Side-chain replacements in a minibinder against an IPExxxVDY family protein

The starting design was a 73-residue helical minibinder that rested its second and third helices against a helix and a neighbouring loop of its target, an IPExxxVDY family protein from Candidatus Ornithobacterium hominis. All structures and binding effects described here were computed rather than measured.

Target sequence: MSILLLDEIEEDEFLYYGIKFKTYPEYKLIYKINQALNFSFCREEDLDVRSNQEIFCYSVYTMNISFEEMKVYLIKNKSHNKKIYIENSLFSHINTSNFLFQRFKNFNYILKLDINLTQPHQIPLSLQSAGLAITVQEIDLLENEKKRLVL

Starting design: NAKEEAEKALKRLEKVFKKAGKDPDKNINLIFRVLPPSEDIKDEKEKEAAYKERKEVYEDIAKDAEEKLKKRQ

The predicted pose of the binder on its target:
């Protein structure tokens, strides 16, 4: 008789960093990162987070690391500005934005990378040494926060 | 129209990359990679807004590259 593992034990296979970049338009920041470091971040479909009556969309950039075929994610921590229409109300056309991670609102981007990369800490160090990042700090996400970053 | 204006700005950017001694195709592809996906825009107002945004991106990057080129001298 064999014992089957009924649940896959979810272990933390990722490192997460909060990064405060210098203020640039989003496209210019990512273009500068790719050019300065020979990175290949590419814009993907937005990360959508549903909250009650609203959907908040966050920009996602990914790159593949050569030879390792593992993705690195750079995710904007502040949602796009969105007009929220409240039906038959005095507060029509309220514009709001939200943070993907309120605990980390002092960072404008979140970096997610696979812990099994050859030198995983070198990526955030490179971002800092290129002079584009003001602050780079490893962060610990709660389990419910990590679930937002699936995909 | 907005498409023609974006194409003009892209051609200007291409010339600036050539003057800077950079491969224009490689650098233009780096810009395309960081722009939002827009191939399936069917609404004409959204399509026009997307071309206006692209024009602004191309002009901004061209200005930065021209400024760097002047400083090299």
């Amino acid at each position: 008789m064999s014992i089957l593992l009924l649940d896959e034990i979810e272990e933390d296979e990722f490192l997460y960093y909060g990064i405060k970049f210098k203020t640039y338009p989003e496209y210019k920041l990512i273009y500068k990162i790719n050019q300065a470091l020979n990175f290949s971040f590419c814009r993907e479909e937005d990360l959508d987070v549903r909250s009650n009556q609203e959907i908040f969309c966050y920009s996602v950039y990914t790159m593949n690391i050569s030879f390792e075929e593992m993705k690195v994610y750079l995710i904007k921590n502040k949602s796009h500005n969105k007009k929220i229409y409240i039906e038959n109300s005095l507060f029509s056309h309220i514009n709001t934005s939200n943070f993907l991670f309120q605990r980390f609102k002092n960072f404008n981007y979140i970096l997610k990378l696979d812990i099994n990369l050859t030198q995983p800490h070198q990526i955030p160090l490179s971002l800092q040494s290129a002079g584009l990042a003001i602050t780079v700090q490893e962060i610990d996400l709660l389990e419910n926060e990590k679930k937002r970053l699936v995909l | 129209n907005a498409k023609e204006e974006a194409e003009k700005a892209l051609k200007r950017l291409e010339k600036v990359f050539k003057k800077a001694g950079k491969d224009p195709d490689k650098n233009i592809n780096l810009i395309f990679r960081v722009l939002p996906p827009s191939e399936d825009i069917k609404d004409e107002k959204e399509k026009e807004a997307a071309y206006k945004e692209r024009k602004e991106v191309y002009e901004d990057i061209a200005k930065d590259a021209e400024e760097k080129l002047k400083k090299r001298q």

The interface centred on two target tyrosines, Y27 and Y31. From binder helix 2, L30 and I31 packed against target Y31, V34 lay against target Y27 and I30, and N27 hydrogen-bonded to target Y31 and Q35. Binder R33 reached the target loop at C42 and R43. From helix 3, V57 touched target Y27, I61 touched both tyrosines, and D60 and D64 formed salt bridges with target K28. Binder K68 lay near the similarly charged target K32. Each mutant was built on the best design so far, the current lead, and compared with it. Replacements are numbered on the binder.

The I61->G mutant was predicted to bind the target far worse than the starting design. I61 had packed against both target Y27 and Y31, whereas the mutant could not be placed reliably on the target. Glycine has no side chain to cover the rings and also destabilizes helices, and either effect could have contributed.

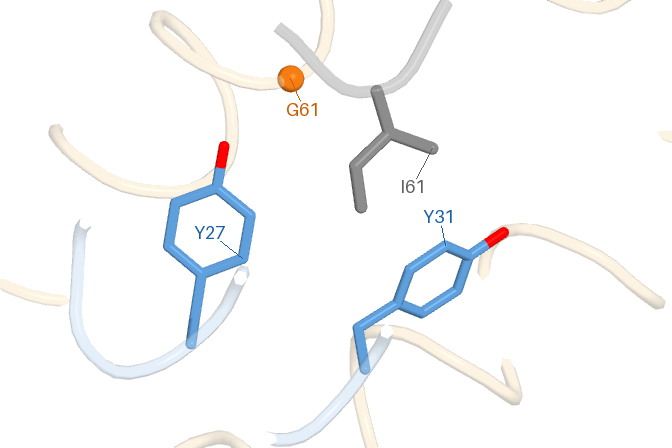
I61->G beside target Y27 and Y31, with the old side chain in gray, the new one in orange and target residues in blue. Dashes in these pictures mark polar contacts in a single prediction; some don't hold up in repeat predictions, and the text doesn't count them.

The V57->S replacement appeared to hurt predicted binding. V57, on helix 3, had lain against target Y27, and with serine no dependable complex emerged. A small polar side chain was probably a poor substitute for valine's nonpolar surface next to the ring.

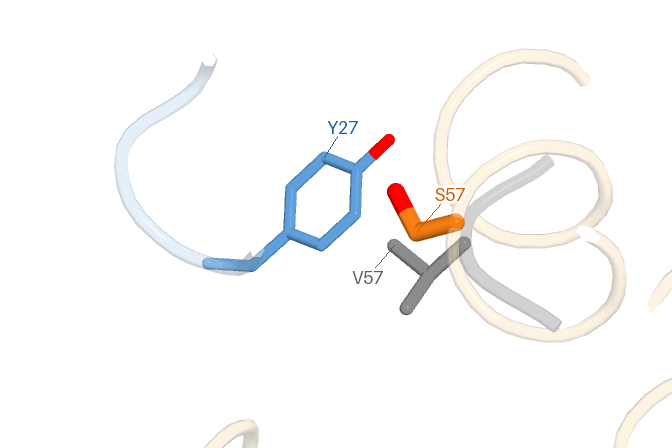
V57->S shown with target Y27.

Carrying V34->D, the binder was impaired in predicted binding relative to the current lead. V34 had packed against target Y27 and I30. The mutant adopted a different pose, in which the aspartate formed a salt bridge with target R43 but also approached the negatively charged target E26. The new ion pair apparently did not make up for the lost nonpolar packing and the nearby like charge.

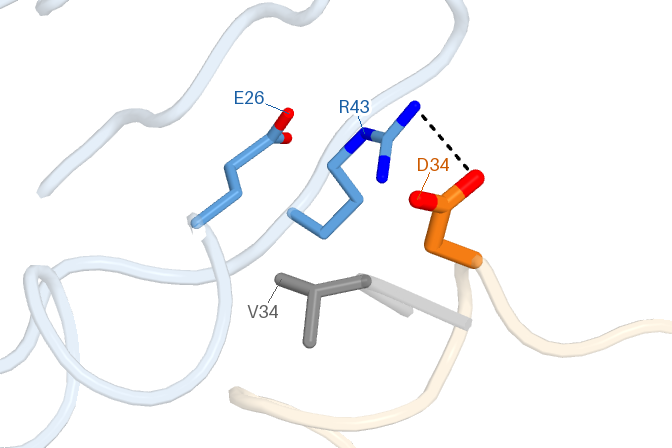
V34->D with target E26 and R43, the old binder laid onto the new pose.

With R33->D + D64->S in place, the binder was expected to bind far worse. R33 had packed on target C42 and formed a backbone-to-backbone hydrogen bond with target R43, while D64 had paired with target K28. The double mutant had no well-defined position on the target. Shortening one side chain and neutralizing the other could each have been costly, and their effects could not be separated.

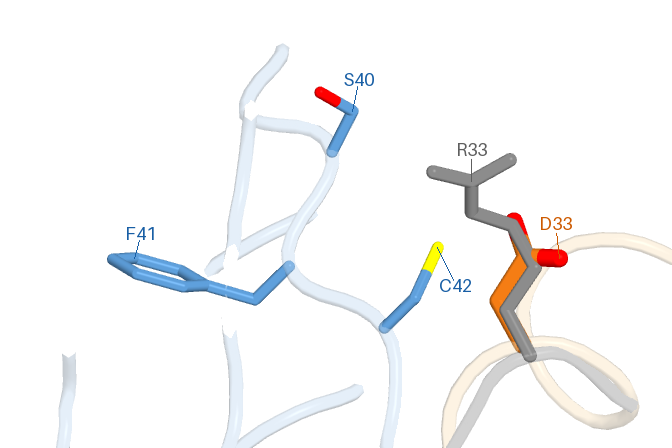
R33->D shown with target S40, F41 and C42.

When R33->M was made, predicted binding went up. Methionine kept the backbone hydrogen bond to target R43 and the packing on C42, and added packing on S40. It is long and flexible like arginine but uncharged, which may have suited a loop that already carried the positive R43. This mutant became the current lead.

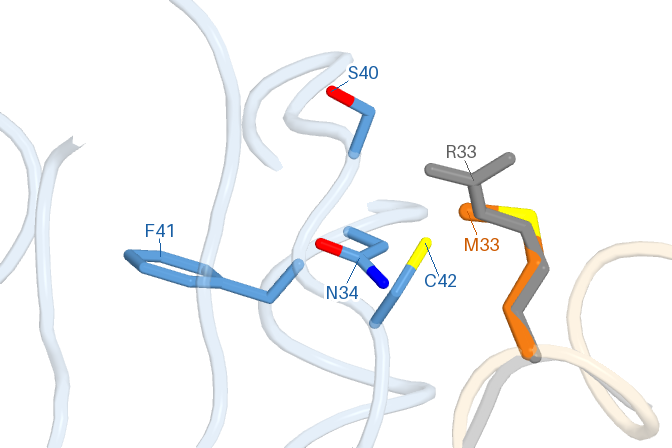
R33->M shown with target N34, S40, F41 and C42.

The N27->L mutant was predicted to bind much more weakly than the current lead. The amide of binder N27 had hydrogen-bonded to target Y31 and Q35, but leucine only grazed them. The two side chains are similar in size, so the loss of polar groups was the likely cause.

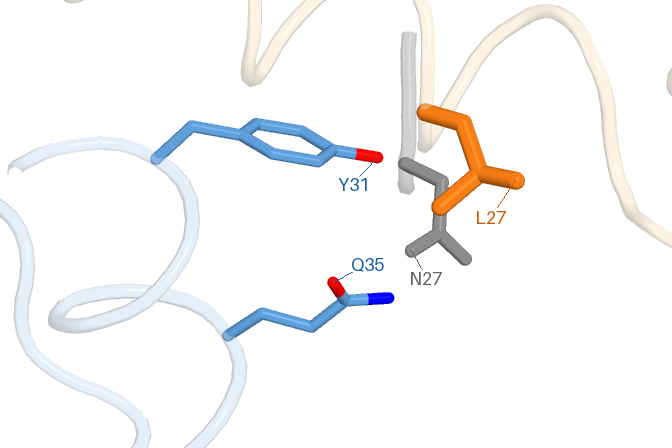
N27->L shown with target Y31 and Q35.

The V57->I + D60->T pair appeared to hurt modelled binding severely. Isoleucine still packed on target Y27, as valine had. D60 had packed against and hydrogen-bonded to that tyrosine while forming a salt bridge with target K28, and threonine retained only a faint contact with Y27. The contacts pointed to position 60, although neither replacement was tested alone.

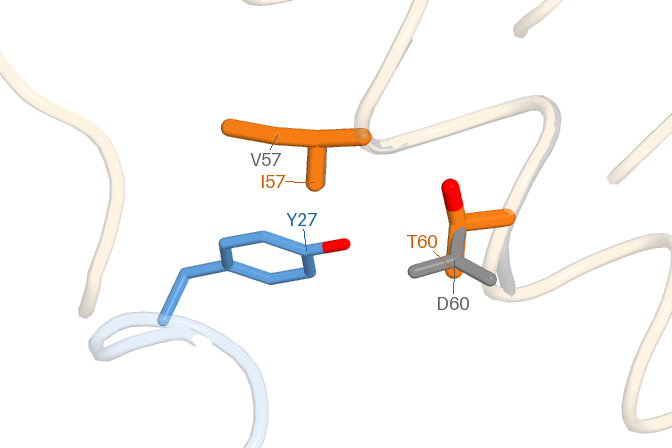
V57->I + D60->T with target Y27, the old binder laid onto the new pose.

Carrying L30->F, the binder was greatly impaired in predicted binding. Leucine had packed on target Y31, and phenylalanine touched N34 and Q35 as well, so the contacts did not explain the loss. The rigid ring may have fitted poorly against the target helix despite reaching more of it.

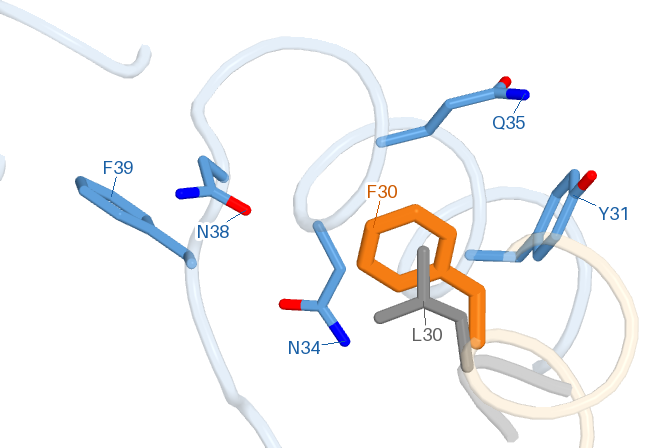
L30->F shown with target Y31, N34, Q35, N38 and F39.

With M33->H in place, the binder was expected to bind the target much less well. Methionine had lain along target S40 and C42, with its backbone bonded to R43, whereas the histidine mutant yielded no trustworthy pose. A shorter, polar ring probably could not follow the loop as the flexible methionine and arginine had.

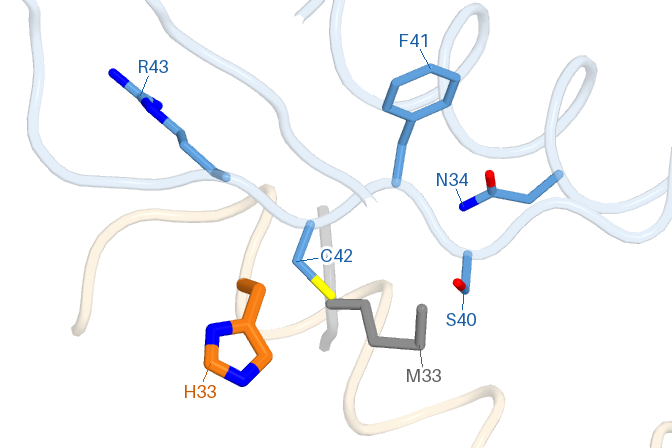
M33->H shown with target N34, S40, F41, C42 and R43.

When L30->W + M33->T was made, predicted binding fell sharply. The pose shifted, with tryptophan packing on target C42 instead of Y31, and threonine giving up methionine's loop contacts for a slight touch on R43. Binder K22, D60 and D64 found new contacts with target Q35, K28 and Y31, respectively. However, the hydrogen bond from binder N27 to target Y31, the packing of binder V34 on target I30 and the salt bridge from binder D64 to target K28 were lost. The result was consistent with the other replacements at both positions but could not be assigned to either.

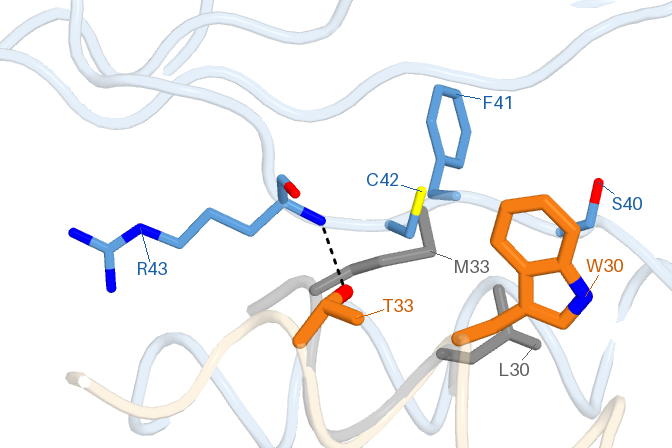
L30->W + M33->T with target S40, F41, C42 and R43, the old binder laid onto the new pose.

The V57->Q mutant was predicted to bind far worse than the current lead. Valine's packing on target Y27 gave way to a complex that could not be modelled with confidence. Since both a short and a long polar residue had now fared poorly here, nonpolar character seemed to be what the position required.

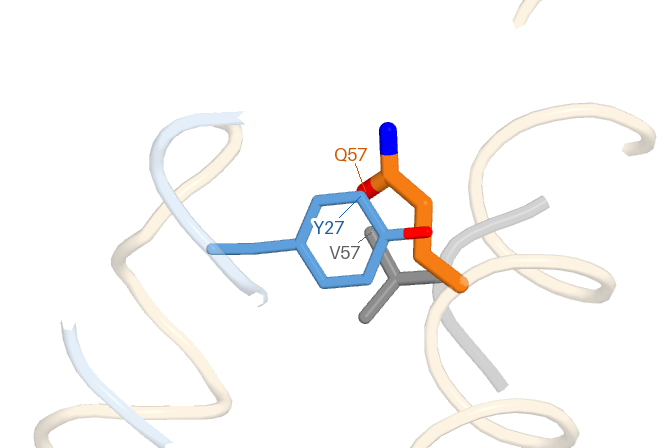
V57->Q shown with target Y27.

The D64->Q replacement appeared to do substantial harm to predicted binding. D64 had formed a salt bridge with target K28, and the mutant had no reliable placement. Glutamine can hydrogen-bond but carries no charge, suggesting that the negative charge mattered beside this lysine-bearing part of the target.

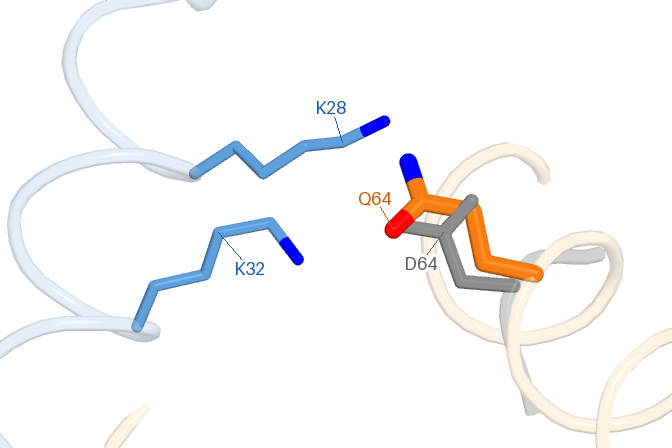
D64->Q with target K28 and K32, the mutant laid onto the earlier design's pose.

Carrying V34->A, the binder was improved in predicted binding relative to the current lead. Alanine packed on target Y27 and I30, just as valine had, so the contacts gave no direct explanation. Unlike aspartate, it kept the site nonpolar, and its smaller size and greater helix propensity may have eased the fit. The replacement was carried forward alongside M33.

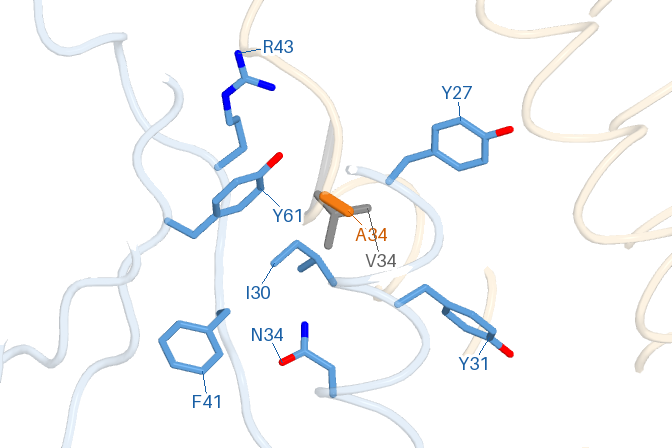
V34->A shown with target Y27, I30, Y31, N34, F41, R43 and Y61.

With Y51->N + E53->F in place, the binder was expected to bind the target better. Neither helix 3 position had made a consistent contact before, and N51 still made none. F53, however, packed against target Y27, and binder I61 recovered the contact with target Y31 seen in the starting design. Additional aromatic packing was a plausible source of the gain, but a contribution from N51 could not be excluded. Both replacements entered the current lead.

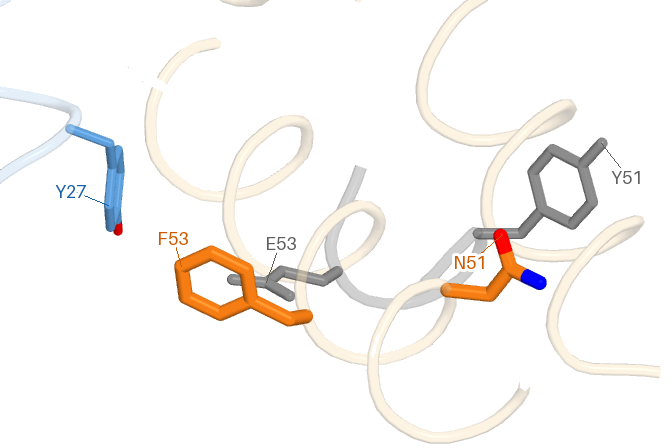
Y51->N + E53->F shown with target Y27.

When E46->F + A49->K was made, predicted binding dropped steeply. In the current lead, these helix 3 residues reached a further target loop, where E46 formed a salt bridge with K83 and A49 packed on Y85. No convincing pose was obtained for the mutant. Removing the acid and adding a long, positive side chain near target K83 could both have been unfavorable.

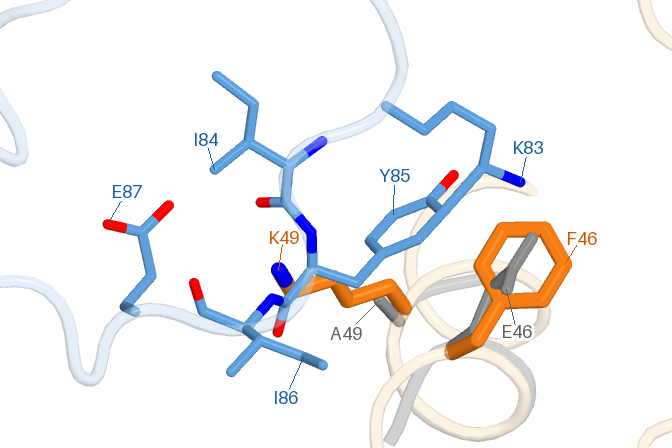
E46->F + A49->K with target K83, I84, Y85, I86 and E87, the mutant laid onto the earlier design's pose.

The L35->P mutant was predicted to bind considerably worse than the current lead. L35, in the loop after helix 2, had only brushed target Y27 and R43, and proline made no lasting contact. The pose shifted, so that binder N27 and L30 lost their hold on target Y31. Instead, binder K22 and N27 hydrogen-bonded to target Q35, and L30 packed on target S40. Proline's constrained backbone may have altered how helix 2 was presented.

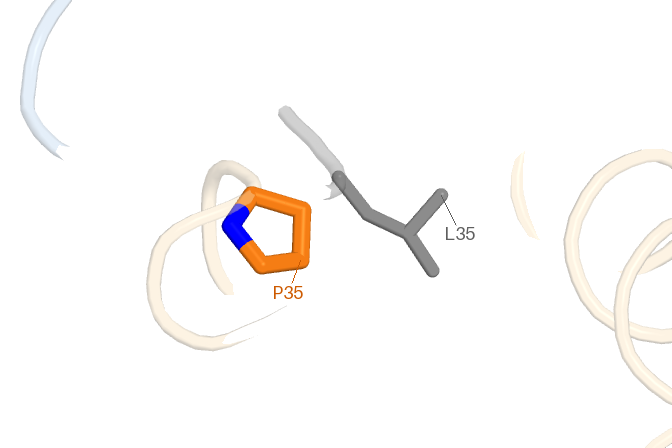
L35->P, with the old binder laid onto the new pose.

The best design overall carried R33->M + V34->A + Y51->N + E53->F. It had a confidently modelled interface and was predicted to bind far better than the starting design.

Final design: NAKEEAEKALKRLEKVFKKAGKDPDKNINLIFMALPPSEDIKDEKEKEAANKFRKEVYEDIAKDAEEKLKKRQ

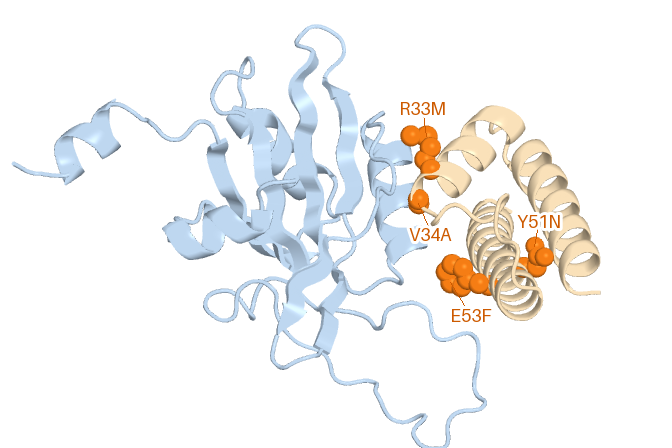
The whole final complex, with the target in pale blue, the binder in pale orange and the side chains that differ from the start as orange spheres.

Overall, the predictions favored nonpolar cover for the two target tyrosines. Binder A34, F53, V57 and I61 surrounded target Y27, while F17, L30, I31 and I61 packed on target Y31. Size mattered too, with alanine preferred to valine at binder position 34 and leucine to an aromatic ring at 30. Along the target loop from S40 to R43, the long, flexible, uncharged M33 fared best.

The predictions also favored keeping the binder's polar partners: N27 to hydrogen-bond with target Y31, and the acidic D60 and D64 to face target K28. The same held for E46 and the small A49 opposite target K83 and Y85, although these two, like D60, were replaced only in double mutants. They argued against polar residues at binder position 57, glycine at 61, aspartate at 34, short or ring-shaped side chains at 33, proline at 35 and the removal of acids facing target lysines.